User: The target is a SpoIIAA-like protein from Thermosporothrix, possibly one domain of it, and the binder is a nanobody.

Target sequence: MYSFNEEQWPIVSIHNDGETTLADMEEHIAFWERCLARQEPFGVLLTQNGEAQQSSKEVRALSNQWRLANKPRIAQYCAGMAMVTTSSKMLALYKPIAAMIARKSMGCPGQIFTSKEQARSWLMQHIERLTFLYTTRD

Starting nanobody: EVQLVESGGGLVQPGGSLRLSCTASGMTISGFTVGWYRQAPGNQRELAATITSYGSLNYADSVKGRFTISRDKNTVYLQMNSLKPEDTAVYYCHLEITGIFGIDLDYWGQGTQVTVSS

Predicted structure:
Amino acid sequence: MYSFNEEQWPIVSIHNDGETTLADMEEHIAFWERCLARQEPFGVLLTQNGEAQQSSKEVRALSNQWRLANKPRIAQYCAGMAMVTTSSKMLALYKPIAAMIARKSMGCPGQIFTSKEQARSWLMQHIERLTFLYTTRD
Amino acid sequence: EVQLVESGGGLVQPGGSLRLSCTASGMTISGFTVGWYRQAPGNQRELAATITSYGSLNYADSVKGRFTISRDKNTVYLQMNSLKPEDTAVYYCHLEITGIFGIDLDYWGQGTQVTVSS
Repeated sequence: MYSFNEEQWPIVSIHNDGETTLADMEEHIAFWERCLARQEPFGVLLTQNGEAQQSSKEVRALSNQWRLANKPRIAQYCAGMAMVTTSSKMLALYKPIAAMIARKSMGCPGQIFTSKEQARSWLMQHIERLTFLYTTRD
Repeated sequence: EVQLVESGGGLVQPGGSLRLSCTASGMTISGFTVGWYRQAPGNQRELAATITSYGSLNYADSVKGRFTISRDKNTVYLQMNSLKPEDTAVYYCHLEITGIFGIDLDYWGQGTQVTVSS
């Protein structure tokens, strides 16, 4: 189940609380579509409860299909993805590869942090960089 | 970019041995689920062996006792002993990355041919 918050635009938040159903993934996709439709740079803050669980084949297929079809749009407007976790296991495993995974899968920068404050600072830096690229075309 | 490159396939007589290697370029694979799948002509790709992210080993019944999967920092191996003609297939390396940024990813190698023939 996902919770979404866009009240602090240009930083939006996605929280994963437990198992992901097909309906949950459809809501997740709808949220991404709403963010991308603004056609301005934004950053994504991600949190989750507990350890990641592998989603069903059907949920993975839906997610992968949408993501692959929309990677150019994501690369254009998503300035970065910042995941926040207190799990030392997840930090050790994923921190060395986070940038590569985000770039490969979503077309944008990515990083893992232990605090929301650090994550928001990193996201704003990347949003400012991407915003500068758009404003220099004049 | 993650690329998986297999090597070590070839032609071998029944009863022989081969050792397959799969190297993940630019990353450490310890702690992820990795494995070997195989596909004989006219068949679907099927599991041969995996190491889970927790280090548990799984083998297809048809290869138990003859195949041994192992890994190091960025390479996964499949030691294949007592090879049979039925083991003839293209062997594919597989890497699974779960739950980072809310996504699950599957990576596949290009495949390496193993032929067991008299």

Where do they meet?

Model: At a largely helical site with a hydrophobic patch that includes target Met81, Met83, Tyr94 and Ile101. The binder's CDR3 loop covers it with Ile100 and Phe101, while CDR1 rests against target Leu93 and Ile97. All structures and binding effects here are predicted, not measured. Numbering runs sequentially along each chain, without an antibody scheme. Each variant is built on and compared with the reference, the best design so far.

User: Would Gly31Val with Glu96Asn disrupt binding to the target?

Model: No, predicted binding looks undisturbed. In CDR1, Val31 leans on target Leu93, which glycine only grazes, but binder Phe32 loses that contact. In CDR3, Asn96 preserves the hydrogen bond to target Gln54. The starting design remains the reference.

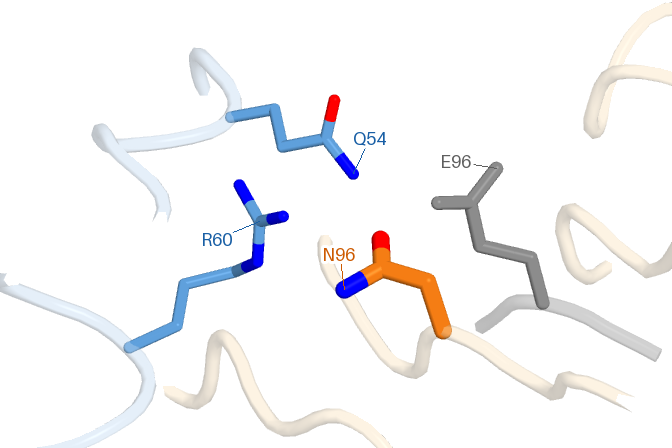
Glu96Asn, with the old side chain gray, the new one orange, and target Gln54 and Arg60 blue. Only one of the repeated predictions is pictured each time, with dashes for its possible hydrogen bonds; the discussion ignores those that don't recur across predictions.

User: Does Phe101Met with Tyr107Val disrupt the binder's association with the target?

Model: No, modelled association is essentially unaffected. Met101 trades the ring's contacts around target Met81 and Met83 for Leu46, and Val107 lets go of target Lys104. A new salt bridge from binder Glu96 to target Arg60 may compensate. Neither change is kept.

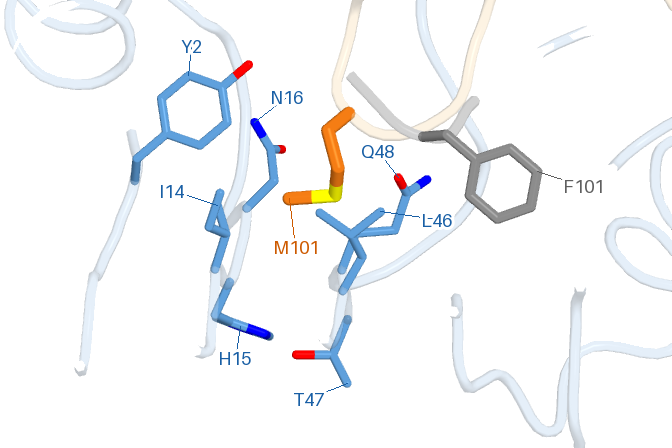
Phe101Met near target Tyr2, Asn16 and Leu46, with the old binder laid onto the new pose.

User: Say whether Thr98Asn with Phe101Val hurts or helps binding.

Model: Neither, by prediction, so the reference stands. Asn98 stops packing against target Gln54 but retains the backbone hydrogen bond to Tyr94. Val101 touches target Met81, Ala102 and Met106, suggesting that a smaller hydrophobic residue can serve here.

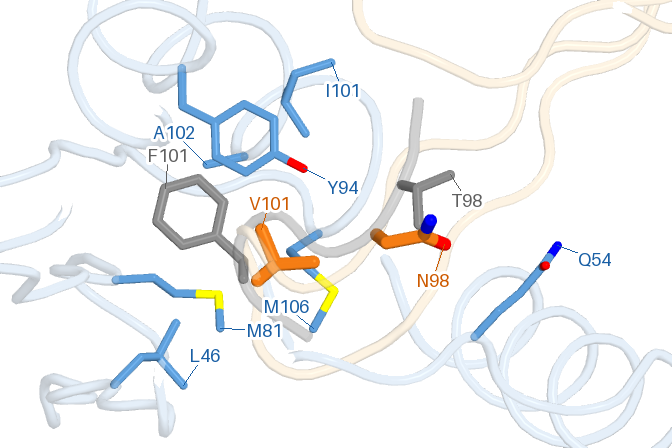
Phe101Val and Thr98Asn with target Gln54, Met81, Tyr94, Ala102 and Met106.

User: Would Gly99Ser with Tyr107Trp disrupt binding?

Model: No, computed binding is about the same. Ser99, like glycine, hardly engages the target. The larger Trp107 reaches target Met100 as well as Lys104, without evident benefit. Neither change carries forward.

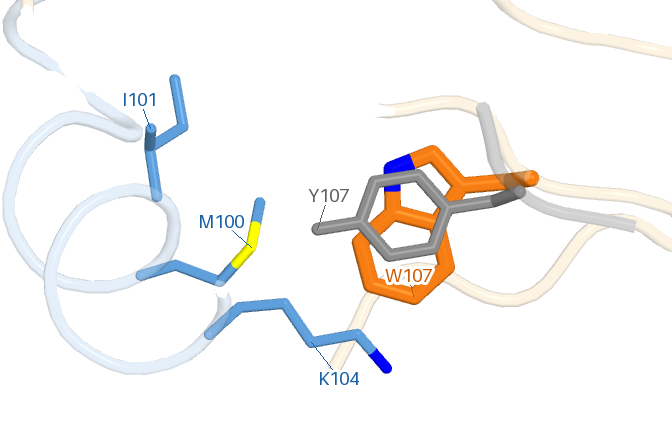
Tyr107Trp beside target Met100, Ile101 and Lys104.

User: Does Ile103Leu with Asp104Pro disrupt association?

Model: No, predicted association is greatly promoted, and this variant becomes the reference. Where Ile103 only skims the surface, Leu103 settles against target Met25, His28 and Met106. Pro104 gives up aspartate's hydrogen bonds to target Ser55, but packs against Met25, Arg60 and Ser63, and its backbone bonds to Asn64. The binder's framework Glu1 also gains salt bridges to target Arg67 and Lys71 and a backbone bond to Lys104. Better nonpolar packing and a stiffer CDR3 may explain the gain, though neither change can be credited alone.

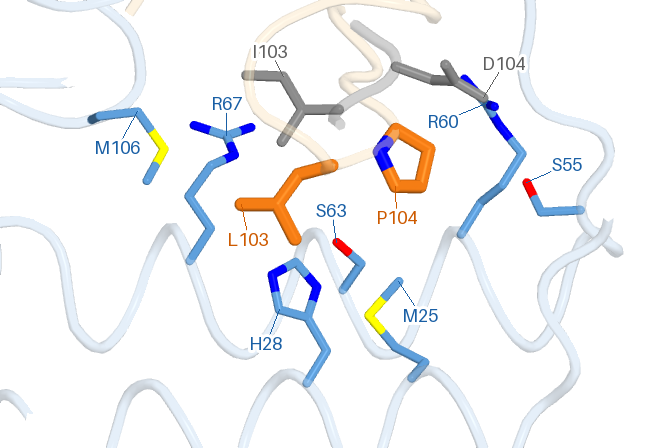
Asp104Pro and Ile103Leu among target Met25, His28, Arg60, Ser63 and Met106.

User: Say whether Phe32Ile with Pro104Tyr hurts or helps binding.

Model: It hurts predicted binding. Ile32 keeps target Leu93 but loses the ring's contacts with Tyr94 and Ile97. Tyr104 retains proline's partners and adds target Ser55, yet binder Glu1 loses its salt bridges and backbone bond. Thinner CDR1 packing or a looser CDR3 could be responsible.

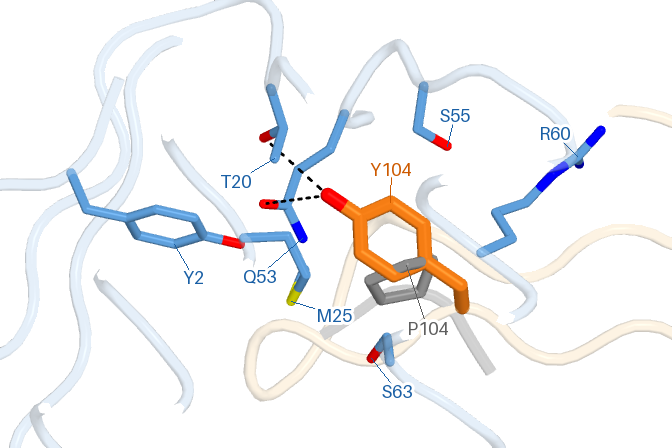
Pro104Tyr with target Met25, Ser55, Arg60 and Ser63.

User: Would Gly99Thr with Pro104Leu disrupt binding?

Model: Yes, modelled binding is severely disrupted. Thr99 touches target Ala52 but lacks glycine's backbone bond to Gln48, and Leu104 keeps only target Arg60 of proline's partners. The binder shifts and its Glu1 links break, suggesting that the loop no longer fits as before.

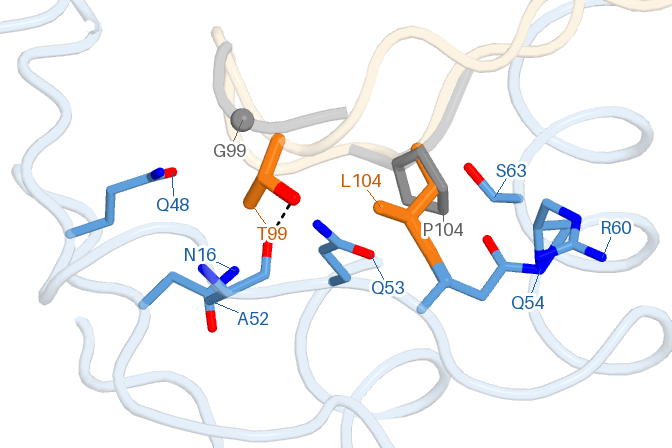
Pro104Leu and Gly99Thr near target Gln48, Ala52, Arg60 and Ser63.

User: Does Gly99Asp with Phe101Pro disrupt association?

Model: Yes, association is predicted to be far weaker. Asp99 exchanges the bond to target Gln48 for contacts with Ala52 and Tyr94. Pro101 reaches just target Leu46 and Met83, abandoning most of the ring's patch, and the pose moves. Both changes restrict the backbone, which may compound the lost packing.

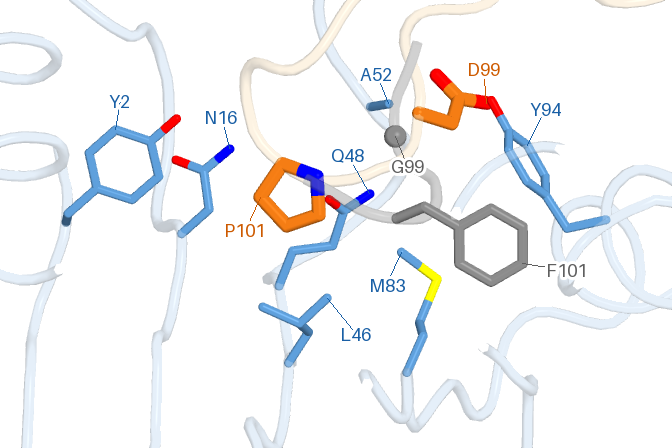
Phe101Pro and Gly99Asp with target Leu46, Ala52, Met83 and Tyr94, the old binder overlaid on the new pose.

User: Say whether Gly31Leu with Thr98Lys hurts or helps binding.

Model: Neither, as computed, and the reference stays. Leu31 adds packing against target Leu93, while Lys98, like threonine, only brushes the surface. Binder Glu96 gains a hydrogen bond to target Gln54 as binder Gly99 loses its bond to target Gln48, perhaps an even trade.

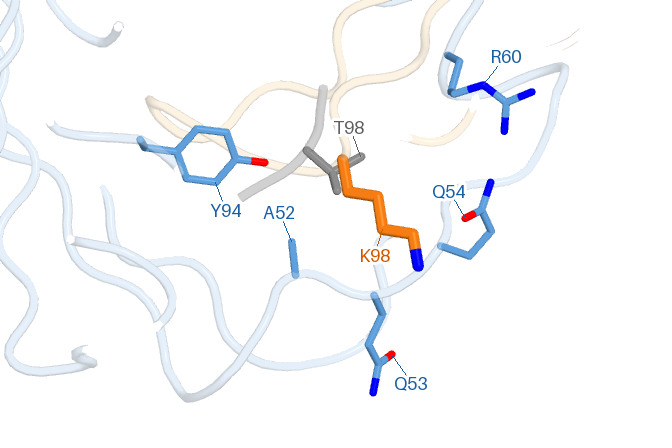
Thr98Lys near target Ala52, Gln54 and Tyr94.

User: Would Gly26Arg with Thr98Asp disrupt binding?

Model: Yes, binding is expected to weaken. Position 26 in CDR1 stays peripheral. Asp98 improves on threonine's faint contacts with a salt bridge to target Arg60 and hydrogen bonds to Ser55 and Tyr94. However, binder Glu1 loses its links, which may outweigh those gains.

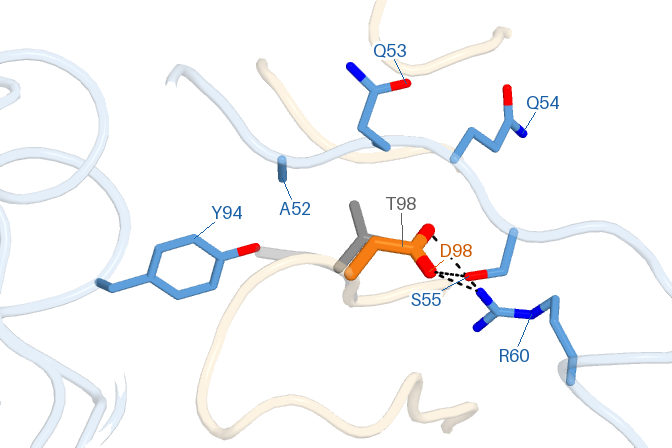
Thr98Asp with target Ser55, Arg60 and Tyr94.

User: Does Gly99Leu with Tyr107Leu disrupt association?

Model: Yes, computed association falls sharply. Leu99 lies against target Gln53 instead of bonding to Gln48. Leu107 touches target Lys104 but cannot replace tyrosine's hydrogen bond to Ser105. Binder Glu1's links also disappear. The added nonpolar contact seems a poor substitute for these polar ones.

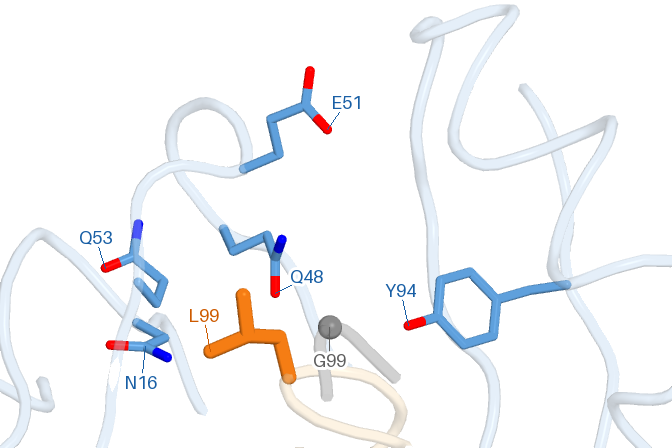
Gly99Leu near target Gln48, Gln53 and Tyr94.

User: Say whether Ile100Phe with Gly102Phe hurts or helps binding.

Model: It hurts badly in the prediction. Phe100 keeps target Tyr94 and Ala98 and adds Met83, Ile101 and Ile112. Phe102 replaces glycine's backbone bond to target Tyr2 with broad packing on the strands, including Leu46 and Gln48, and binder Gly99 loses its bond too. The contacts alone hardly explain so large a drop; the rings may crowd the loop.

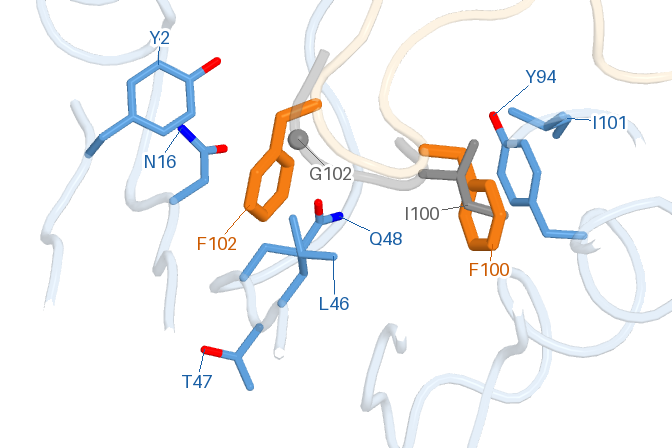
Gly102Phe and Ile100Phe among target Tyr2, Leu46, Gln48, Tyr94 and Ile101.

User: Would Thr98Gly with Gly102Pro disrupt binding?

Model: Yes, predicted binding is strongly disrupted. Gly98 gains a backbone bond to target Tyr94. Pro102 meets target His28 and Met81 but loses the bond to Tyr2, while the binder repositions and its Glu1 links vanish. Proline's rigid backbone, with no amide hydrogen, may be unsuitable here.

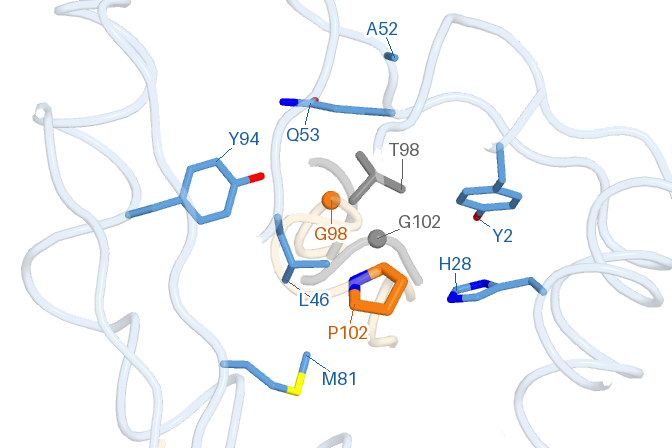
Gly102Pro and Thr98Gly with target Tyr2, His28, Met81 and Tyr94.

User: Does Thr98Asp with Tyr107Asn disrupt association?

Model: Yes, modelled association weakens. Asp98 again pairs with target Arg60, but the shorter Asn107 loses the hydrogen bond to target Ser105. Binder Pro104 no longer bonds to target Asn64, nor binder Glu1 to target Lys71. Both Asp98 variants fare worse despite the new salt bridge, although neither isolates that change.

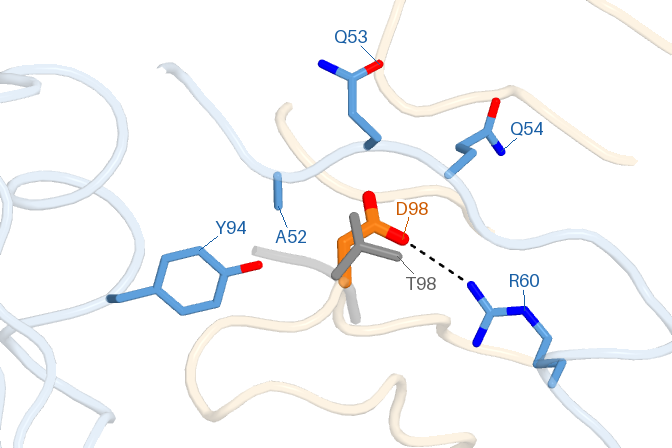
Thr98Asp beside target Gln54, Arg60 and Tyr94.

User: Say whether Gly31Ser with Phe101Asp hurts or helps binding.

Model: It greatly hurts computed binding. Ser31 gains a hydrogen bond to target Lys89 and packing against Leu93. Asp101 leaves much of the ring's patch and pairs with target Arg67; the pose shifts and binder Glu1 loses its links. Since variants with methionine or valine at 101 hold level, a charge probably suits this hydrophobic spot poorly.

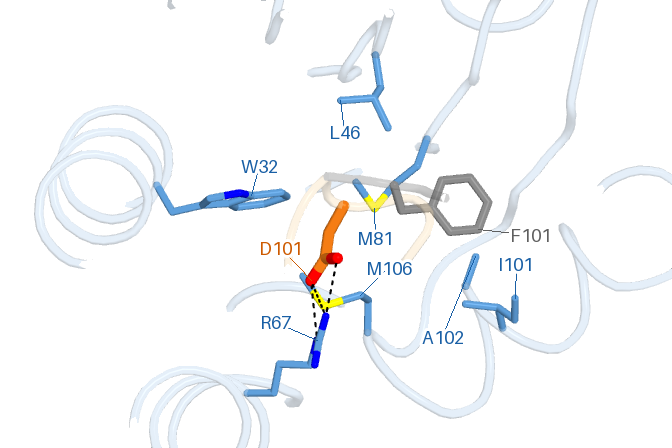
Phe101Asp with target Arg67, Met81, Ala102 and Met106.

User: Would Glu96Gln with Gly102Ser disrupt binding?

Model: No, it enhances predicted binding and becomes the reference. Gln96 still rests against target Arg60, without the salt bridge. Ser102 keeps the backbone bond to target Tyr2 and adds a hydrogen bond to the backbone of Thr47. Binder Asp106 gains a bond to target Asn64, though binder Leu103 leaves target His28. Serine may be small enough to add a bond without crowding, but the two changes' shares are unresolved.

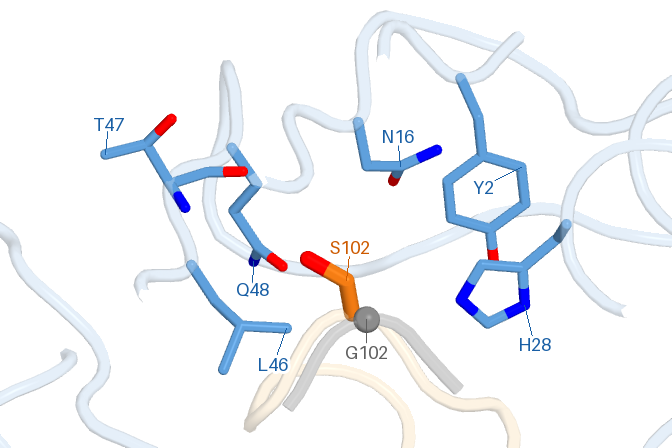
Gly102Ser near target Tyr2, His28 and Thr47.

User: Which design is best overall?

Model: The one carrying Glu96Gln, Gly102Ser, Ile103Leu and Asp104Pro, all in CDR3. It is predicted to bind far better than the start, with a confidently modelled interface.

Final sequence: EVQLVESGGGLVQPGGSLRLSCTASGMTISGFTVGWYRQAPGNQRELAATITSYGSLNYADSVKGRFTISRDKNTVYLQMNSLKPEDTAVYYCHLQITGIFSLPLDYWGQGTQVTVSS

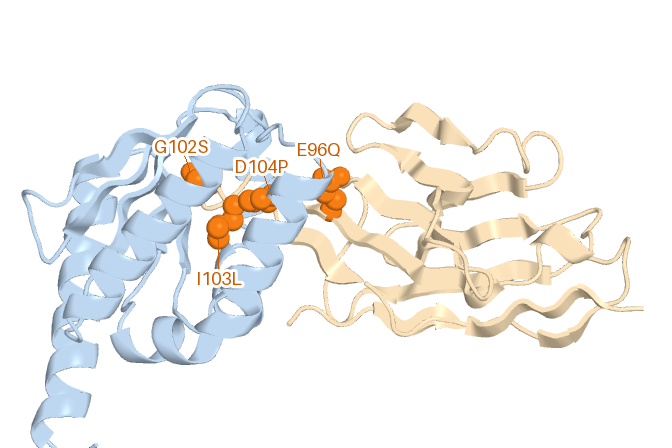
The final complex, with the target pale blue, the binder pale orange and side chains that differ from the start as orange spheres.

User: What does this target want from a binder?

Model: The predictions favor a CDR3 that combines hydrophobic packing with backbone hydrogen bonds. Binder Ile100 and Phe101 cover the patch around target Met81, Tyr94 and Ile101, with methionine or valine apparently tolerated at 101 in the starting design. Next come a small hydrogen-bonding serine at 102, leucine at 103 against target Met106, and proline at 104 against target Met25, Arg60 and Ser63. Neutral glutamine suffices at 96.

Around that core, they favor binder Phe32 against target Leu93, Tyr94 and Ile97, binder Tyr107 bonding to target Ser105, and acidic binder Glu1 and Asp106 facing the target's basic Arg60, Arg67 and Lys71. Binder position 31 looks permissive.

They disfavor residues larger than serine at 99, aspartate at 98, aspartate or proline at 101, phenylalanine or proline at 102, and leucine or tyrosine in place of Pro104. Because the changes come in pairs, each preference is an inference, but added contacts repeatedly fail to pay off when existing hydrogen bonds and salt bridges are lost with them.